# Fitting a helical minibinder to a Bet v I family protein

How do you grip a protein surface where oily side chains lie next to charged ones? A binder has to cover the nonpolar patch while leaving nearby charges either paired or exposed to water. That is the problem posed by this site on a Bet v I/Major latex protein domain-containing protein from flowering plants (Mesangiospermae).

Target sequence: MVAGSFSNDYESPIAVDRLWKAGVLDAHVLMPTLLPEFVASAGVVEGDGGVGTVKQFNFTEVVKEHGFVKDRVDVLDAENHVFKYSVVEGGLLGSRLKSYSYELKFEAAADGGSKGKLTVEYDTVDDSLLTGEEEGKLTFGLVAMMKALEGYLQANPALYA

The starting design, a 75-residue minibinder: SELEKMTREEMKEKIAESKKEVPYYEKLHAKLMAIVYQPGIDDVEREKTFLKAVEAKAQTPINEGIIRELRELLA

In silico complex, binder last:
Amino acid sequence: MVAGSFSNDYESPIAVDRLWKAGVLDAHVLMPTLLPEFVASAGVVEGDGGVGTVKQFNFTEVVKEHGFVKDRVDVLDAENHVFKYSVVEGGLLGSRLKSYSYELKFEAAADGGSKGKLTVEYDTVDDSLLTGEEEGKLTFGLVAMMKALEGYLQANPALYA
Amino acid sequence: SELEKMTREEMKEKIAESKKEVPYYEKLHAKLMAIVYQPGIDDVEREKTFLKAVEAKAQTPINEGIIRELRELLA
């Protein structure tokens, strides 16, 4: 077992509050709507949306995993736009990873858009760290969601305003 | 917005451009998704191609939004 961590920076033309509302608070509504080829269904299975809430995302065969993940909300700091969650069931748990969690942090950019950082922390089942390819698999869904949100929110400026 | 800074001639030209881009990106999305669904495709290639397909799909509503906004500005 080894602990690892990696981060990716990202930028968006979308204002930070809109990304927060759509991409964090409503992700389980929007992902199956905007990315039906990737997320077959999603929803809240426990909780009211706050810390401790568990959300389930059921995937299609676009990714090798034909299963699901359940994510538990660990931090939901709307003032500072910090969202942390842990995978508690499914995904790579038990096969590749003993544990893994995500942090999304957003900041307003000077031009009215936003800047962000995605961090993944993990513990492996074996003694080998994740490769760059494996890191990409852990961020694939978030990258896809960000691309879809930019199109959707640019086309609909009143949504999540 | 950047669109509000354009001249009227630039706005008309951008509308014409964006109208052509809608069917272009729709065709690109369809082509990329056909690759995504190819039997036996490598997982890494499938995922990379799907991200490109998502990016192409997103261009349609963006271009439709540009057309809508510029028409309002020219009105």

The binder's second helix makes most of the initial contacts. It meets helical residues of the target, including Lys137, Phe140 and Lys147, and loop residues such as Leu35, Glu37 and Val62. Each mutant is built on the best design so far, the incumbent, and compared with it. All structures and outcomes here are computed predictions, with no experimental measurement behind them.

1. Which way does predicted affinity move with L51F? Sharply downward. Leu51, on the binder's second helix, nestles against the target's Phe140, Val143 and Ala144, whereas the phenylalanine mutant has no reliable bound arrangement. Both side chains are hydrophobic, so the likely problem is fitting a broad, rigid ring into that space.

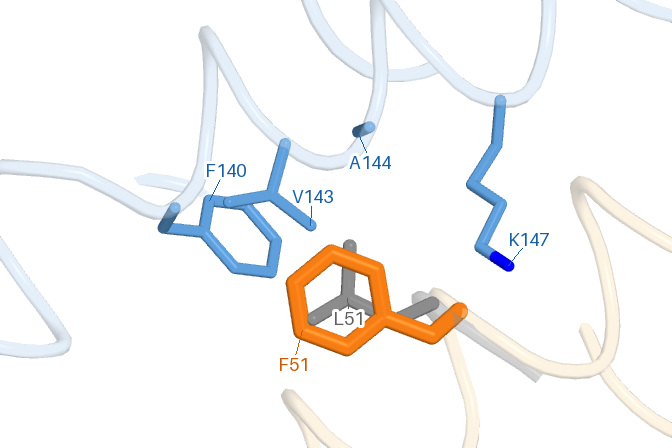
L51F with the old side chain in gray, the new one in orange, and target residues Phe140, Val143, Ala144 and Lys147 in blue. Dashes in these pictures mark polar contacts in a single prediction; the text counts only contacts that most of the models share.

2. Is V36M an upgrade over the incumbent? No, it is a predicted downgrade. Val36, on the binder's first helix, only grazes the target's Val62, and methionine does the same. The longer side chain gains nothing, though the contacts do not explain why it does harm.

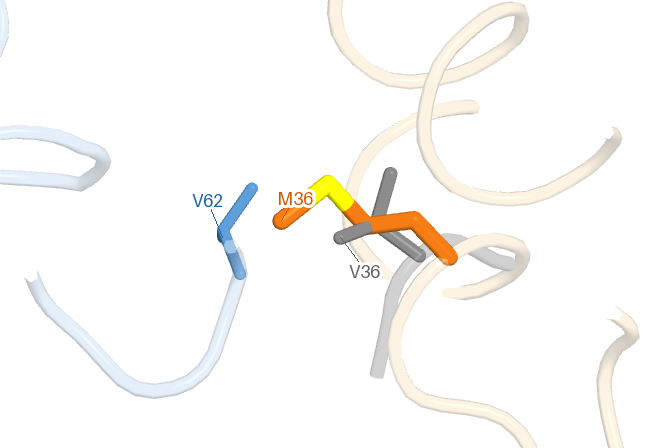
V36M beside the target's Val62.

3. Does M33Y damage the interface? Yes, binding is expected to suffer badly. Met33 in the binder's first helix rests against the target's Glu37, and with tyrosine the binder cannot be placed with confidence. A flexible chain may follow this target loop in a way that a bulky ring cannot.

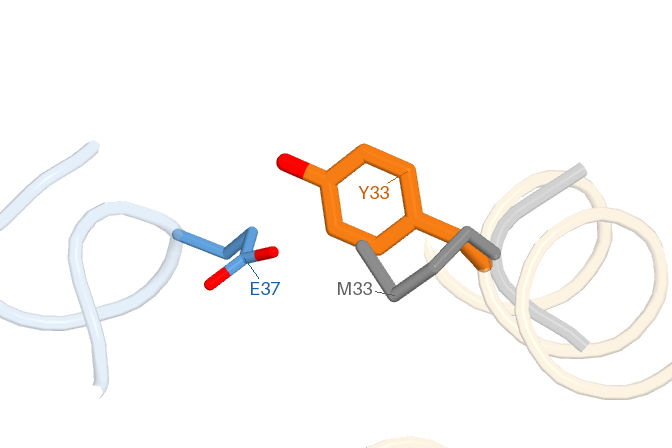
M33Y beside the target's Glu37.

4. Where does E47A send the modelled affinity? A long way down. Glu47, on the binder's second helix, forms a salt bridge with the target's Lys137 and leans on Phe140. Alanine has neither the charge nor the reach of glutamate, which probably explains why no convincing complex emerges.

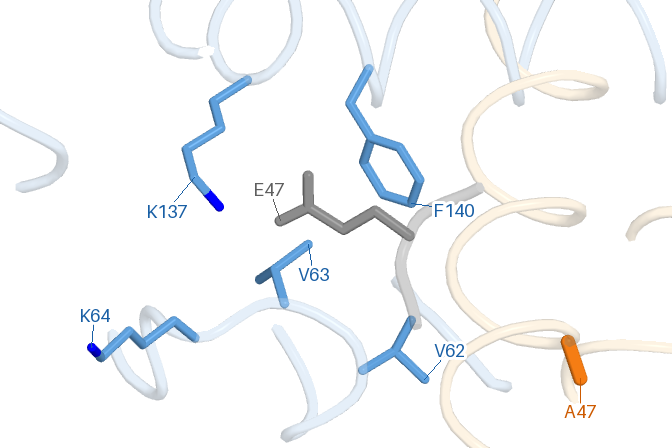
E47A overlaid on the incumbent's pose, with target residues including Lys137 and Phe140.

5. Does F50R improve on the incumbent? No, it is a sideways move in predicted binding. The binder's Phe50 reaches from the second helix to the target's Glu37, Phe38, Val62 and Phe140. The mutant docks differently, with Arg50 just brushing the target's Thr33 and Tyr152, so the tie does not show that arginine suits the original patch. Phe50 stays.

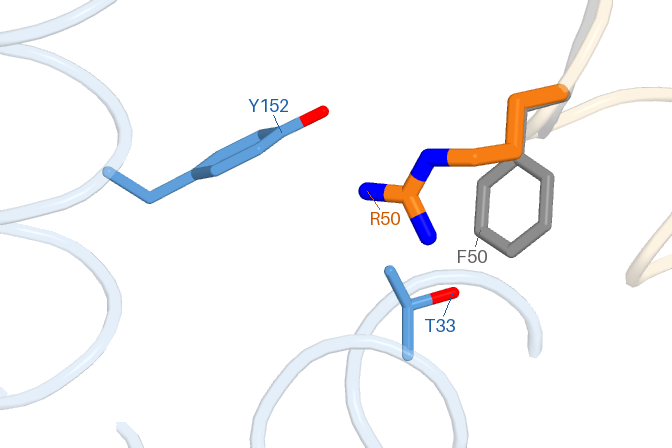
F50R with the old binder laid onto the new pose, near the target's Thr33 and Tyr152.

6. Is M33K harmful to the interface? Yes, modelled binding weakens. Lysine keeps methionine's contact with the target's Glu37 and adds a salt bridge to it, but the binder's Arg46 stops packing against the target's Val62. An exposed ion pair may repay too little to cover that loss and the cost of pulling water away from the charges.

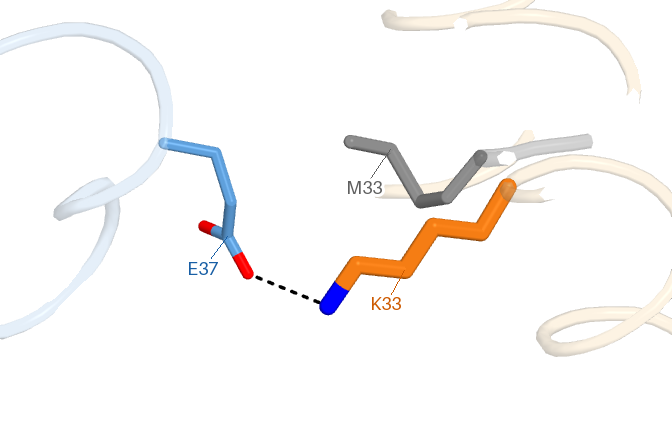
M33K with the target's Glu37.

7. In which direction does V54F push computed affinity? Steeply downward. Val54, on the binder's second helix, fits among the target's Leu35, Lys147 and Ala148. Phenylalanine leaves no dependable docking, suggesting that this gap between loop and helix has room only for a compact side chain.

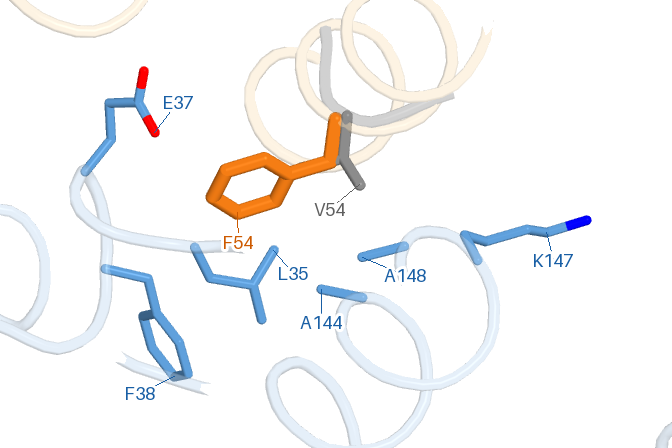
V54F amid target residues including Leu35, Lys147 and Ala148.

8. Is I62F a step up for binding? No, the prediction is a step down. Farther along the binder's second helix, Ile62 lies against the target's Gly151 and Gln154. Phenylalanine keeps only Gln154, and the binder's Arg46 also loses its packing with the target's Val62. Glycine allows a close approach to the backbone, which isoleucine seems better shaped to use.

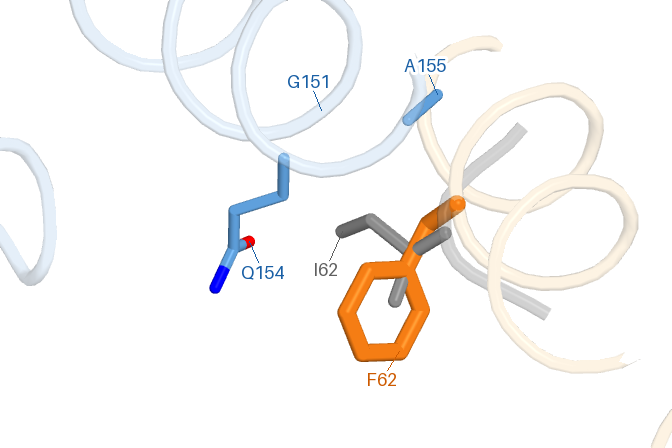
I62F near the target's Gly151, Gln154 and Ala155.

9. Do M33I and R46L together hurt the interface? Yes, predicted binding suffers severely. In the incumbent, Met33 touches the target's Glu37, while Arg46 on the second helix packs against the target's Val62 and hydrogen-bonds to its backbone. The mutant has no trustworthy pose. Leucine's side chain cannot make that bond, and isoleucine introduces a branch near the main chain, but either substitution could be responsible.

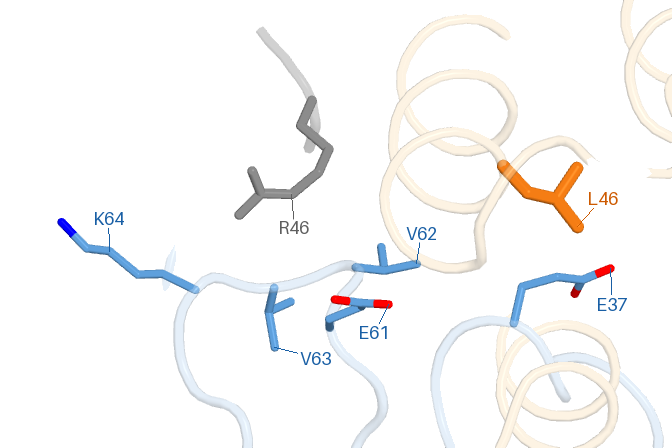
R46L overlaid on the incumbent's pose, with the target's Glu37 and Glu61 through Lys64.

10. What happens to expected affinity with R46N and R68V? It plunges. These arginines lie far apart on the binder's second helix and hydrogen-bond to the target backbone, Arg46 at Val62 and Arg68 at Ala155. With both replaced, the binder's placement is uncertain. The shorter side chains plausibly give up both anchors, although their separate costs are unknown.

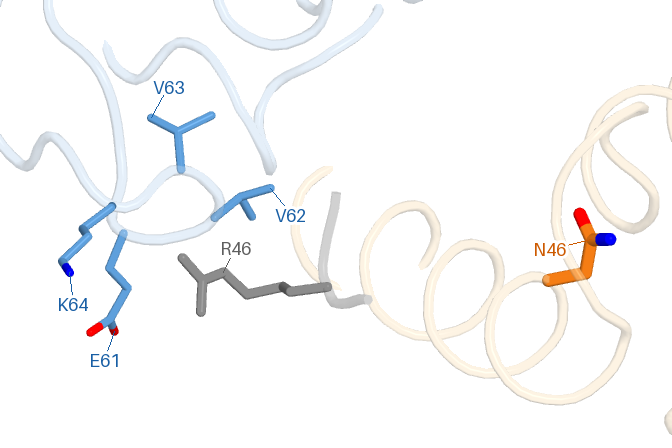
R46N overlaid on the incumbent's pose, beside the target's Glu61 through Lys64.

11. Is E47M an upgrade for binding? No, it is a large predicted downgrade. Glutamate's contacts with the target's Lys137 and Phe140 give way to a complex with no settled geometry. Methionine offers the length that alanine lacks and still fails, which points to the carboxylate as the useful feature at binder position 47.

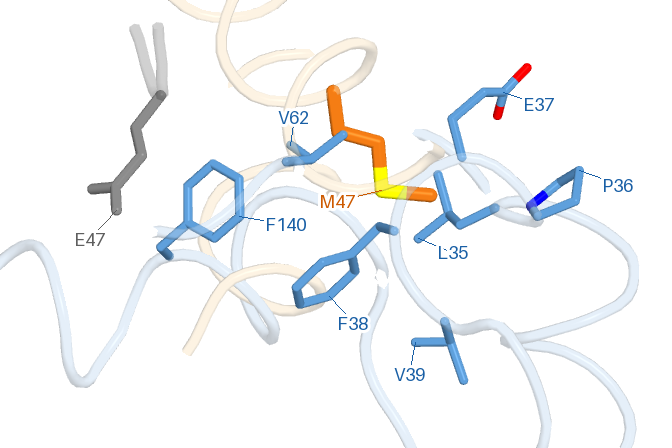
E47M overlaid on the incumbent's pose, with target residues including Glu37, Phe38, Val62 and Phe140.

12. Does E4R weaken the interface? No, binding is predicted to hold. Position 4 lies in a loop near the binder's amino terminus, where neither glutamate nor arginine makes lasting contact with the target. The charge reversal is probably too remote to matter, and it is not kept.

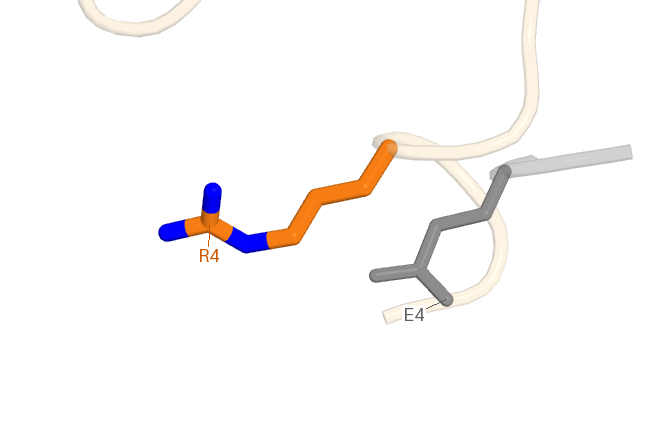
E4R, with no target residue close enough to draw.

13. Which way does K48N shift predicted affinity? Upward. Position 48 is on the binder's second helix, yet neither lysine nor asparagine engages the target steadily, so direct contacts do not account for the gain. K48N is carried forward in the new incumbent.

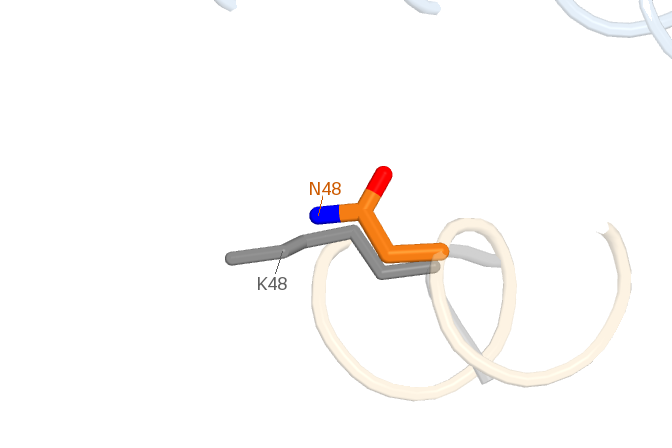
K48N, with no target residue within drawing distance.

14. Do R46Q and E47M together beat the incumbent? No, modelled binding is far poorer. The binder's Arg46 holds the target's Val62 but sits near the like-charged Lys64, while the binder's Glu47 meets the target's Lys137 and Phe140. Glutamine should relieve that repulsion, yet no credible pose appears. E47M alone is very damaging in the earlier background, so this says little about R46Q.

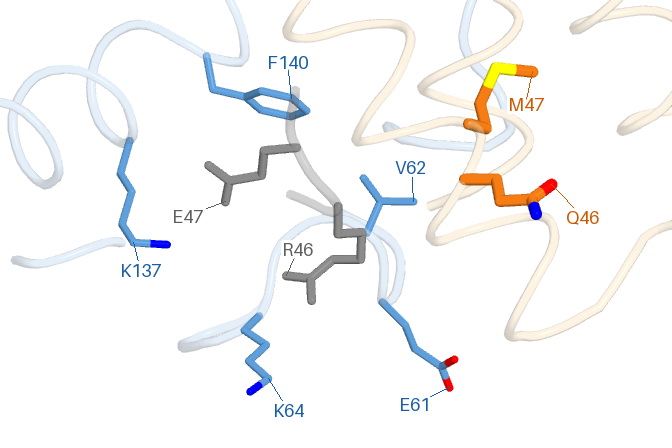
R46Q and E47M overlaid on the incumbent's pose, with target residues including Val62, Lys64, Lys137 and Phe140.

15. With Asn48 in the binder, does V36M damage the interface? Yes, predicted binding suffers again. Valine and methionine both merely skim the target's Val62. The penalty thus appears in both backgrounds, still without an explanation in the contacts.

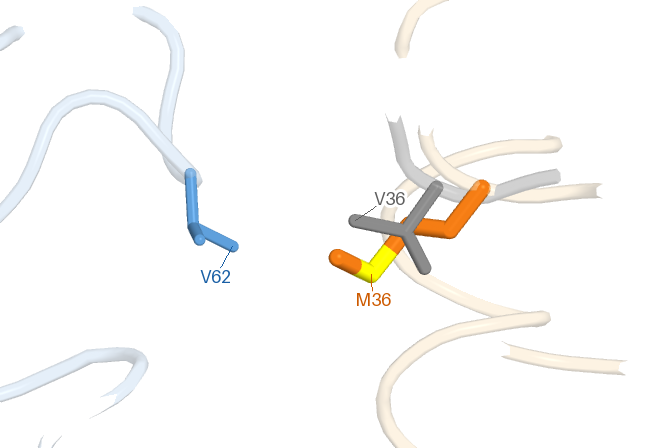
V36M next to the target's Val62.

16. Where does computed affinity go with Y37R and G65S? Up. On the binder's first helix, arginine at position 37 touches the target's Glu37 as lightly as tyrosine does. On the second, Ser65 settles against the target's Ala155, where glycine has no steady contact. The binder's Phe50 also gains the target's Ala144, while its Arg46 loses packing with the target's Val62. Serine may fill a small gap and stiffen the helix, but neither substitution is tested alone. Both are kept.

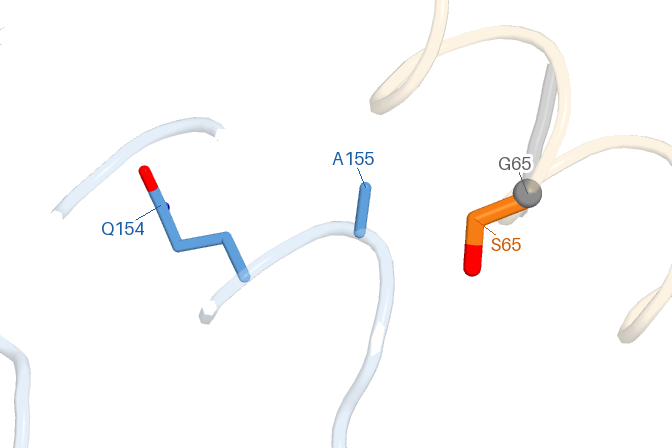
G65S beside the target's Gln154 and Ala155.

17. Is P61L an upgrade over the incumbent? Yes, it is a predicted upgrade. Pro61, within the binder's second helix, packs against the target's Ala155, whereas leucine makes only glancing contact with Gly151, Tyr152 and Ala155. The binder's Arg68 regains its hydrogen bond to the Ala155 backbone, which has lapsed since the start. Meanwhile, its Phe50 loses the target's Ala144, and its Lys57 loses a salt bridge to the target's Glu37. Proline interrupts helical hydrogen bonding, so the benefit may come from a more regular helix. P61L joins the incumbent.

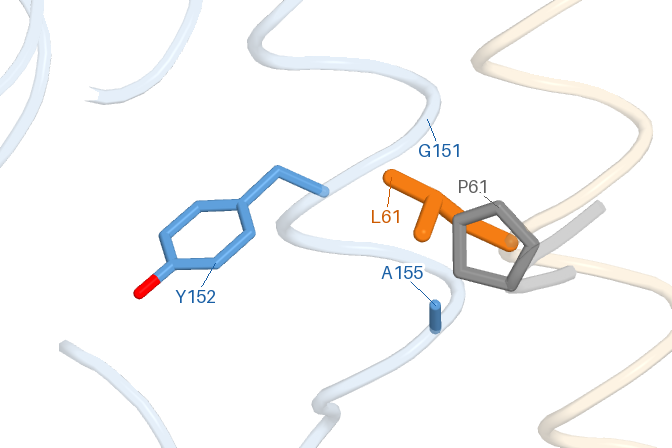
P61L near the target's Gly151, Tyr152 and Ala155.

18. Does V36P harm the interface? Yes, binding is expected to weaken. Proline gives up valine's faint contact with the target's Val62, although the binder's Asp43 gains packing against the target's Lys137. Proline may distort the first helix. Since methionine also loses here, valine's particular shape may matter too, and Val36 stays.

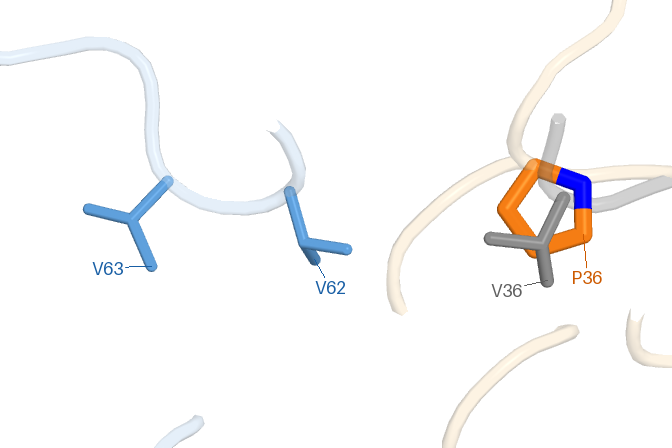
V36P near the target's Val62 and Val63.

The best design carries Y37R, K48N, P61L and G65S. It is predicted to bind far better than the starting design, and its interface is modelled with confidence.

Final sequence: SELEKMTREEMKEKIAESKKEVPYYEKLHAKLMAIVRQPGIDDVERENTFLKAVEAKAQTLINESIIRELRELLA

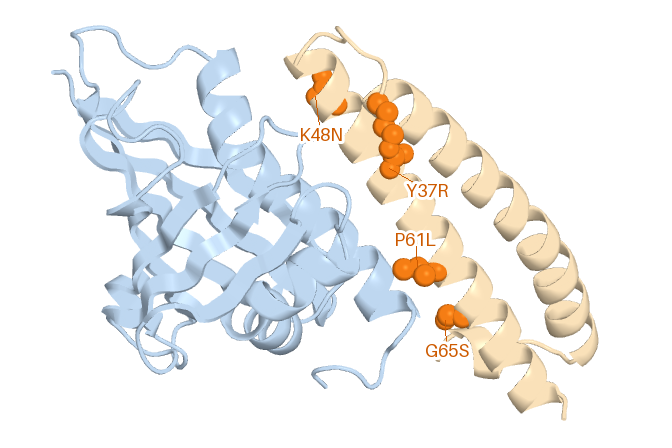
The whole final complex, with the target in pale blue, the binder in pale orange, and side chains that differ from the start as orange spheres.

What does this target want from a binder? The predictions favor a helix with closely fitted nonpolar side chains at its center. The binder's Leu51 covers the target's Phe140, Val143 and Ala144, and its compact Val54 sits among the target's Leu35, Lys147 and Ala148. Farther along, its Ile62 lies over the target's Gly151 and Gln154. Its Phe50 bridges the target's Phe38 loop and Phe140, although an arginine mutant does about as well in another pose.

Around that center, the predictions favor polar partners. The binder's Glu55 pairs with the target's Lys147, and its Ser65 and Arg68 meet the target's Ala155. Glutamate is preferred at binder position 47, even though in the final complex it packs against the target's Phe140 while the binder's Asp43 supplies the salt bridge to Lys137. The binder's Arg46, now against the target's Val63, and Arg68 look worth keeping, though neither is changed in isolation.

Elsewhere on the binder, the models prefer methionine at 33, valine at 36, asparagine over lysine at 48, and leucine over proline at 61. They argue against aromatic bulk at 33, 51, 54 and 62, against removing the charge at 47, and against proline in the helices that face the target.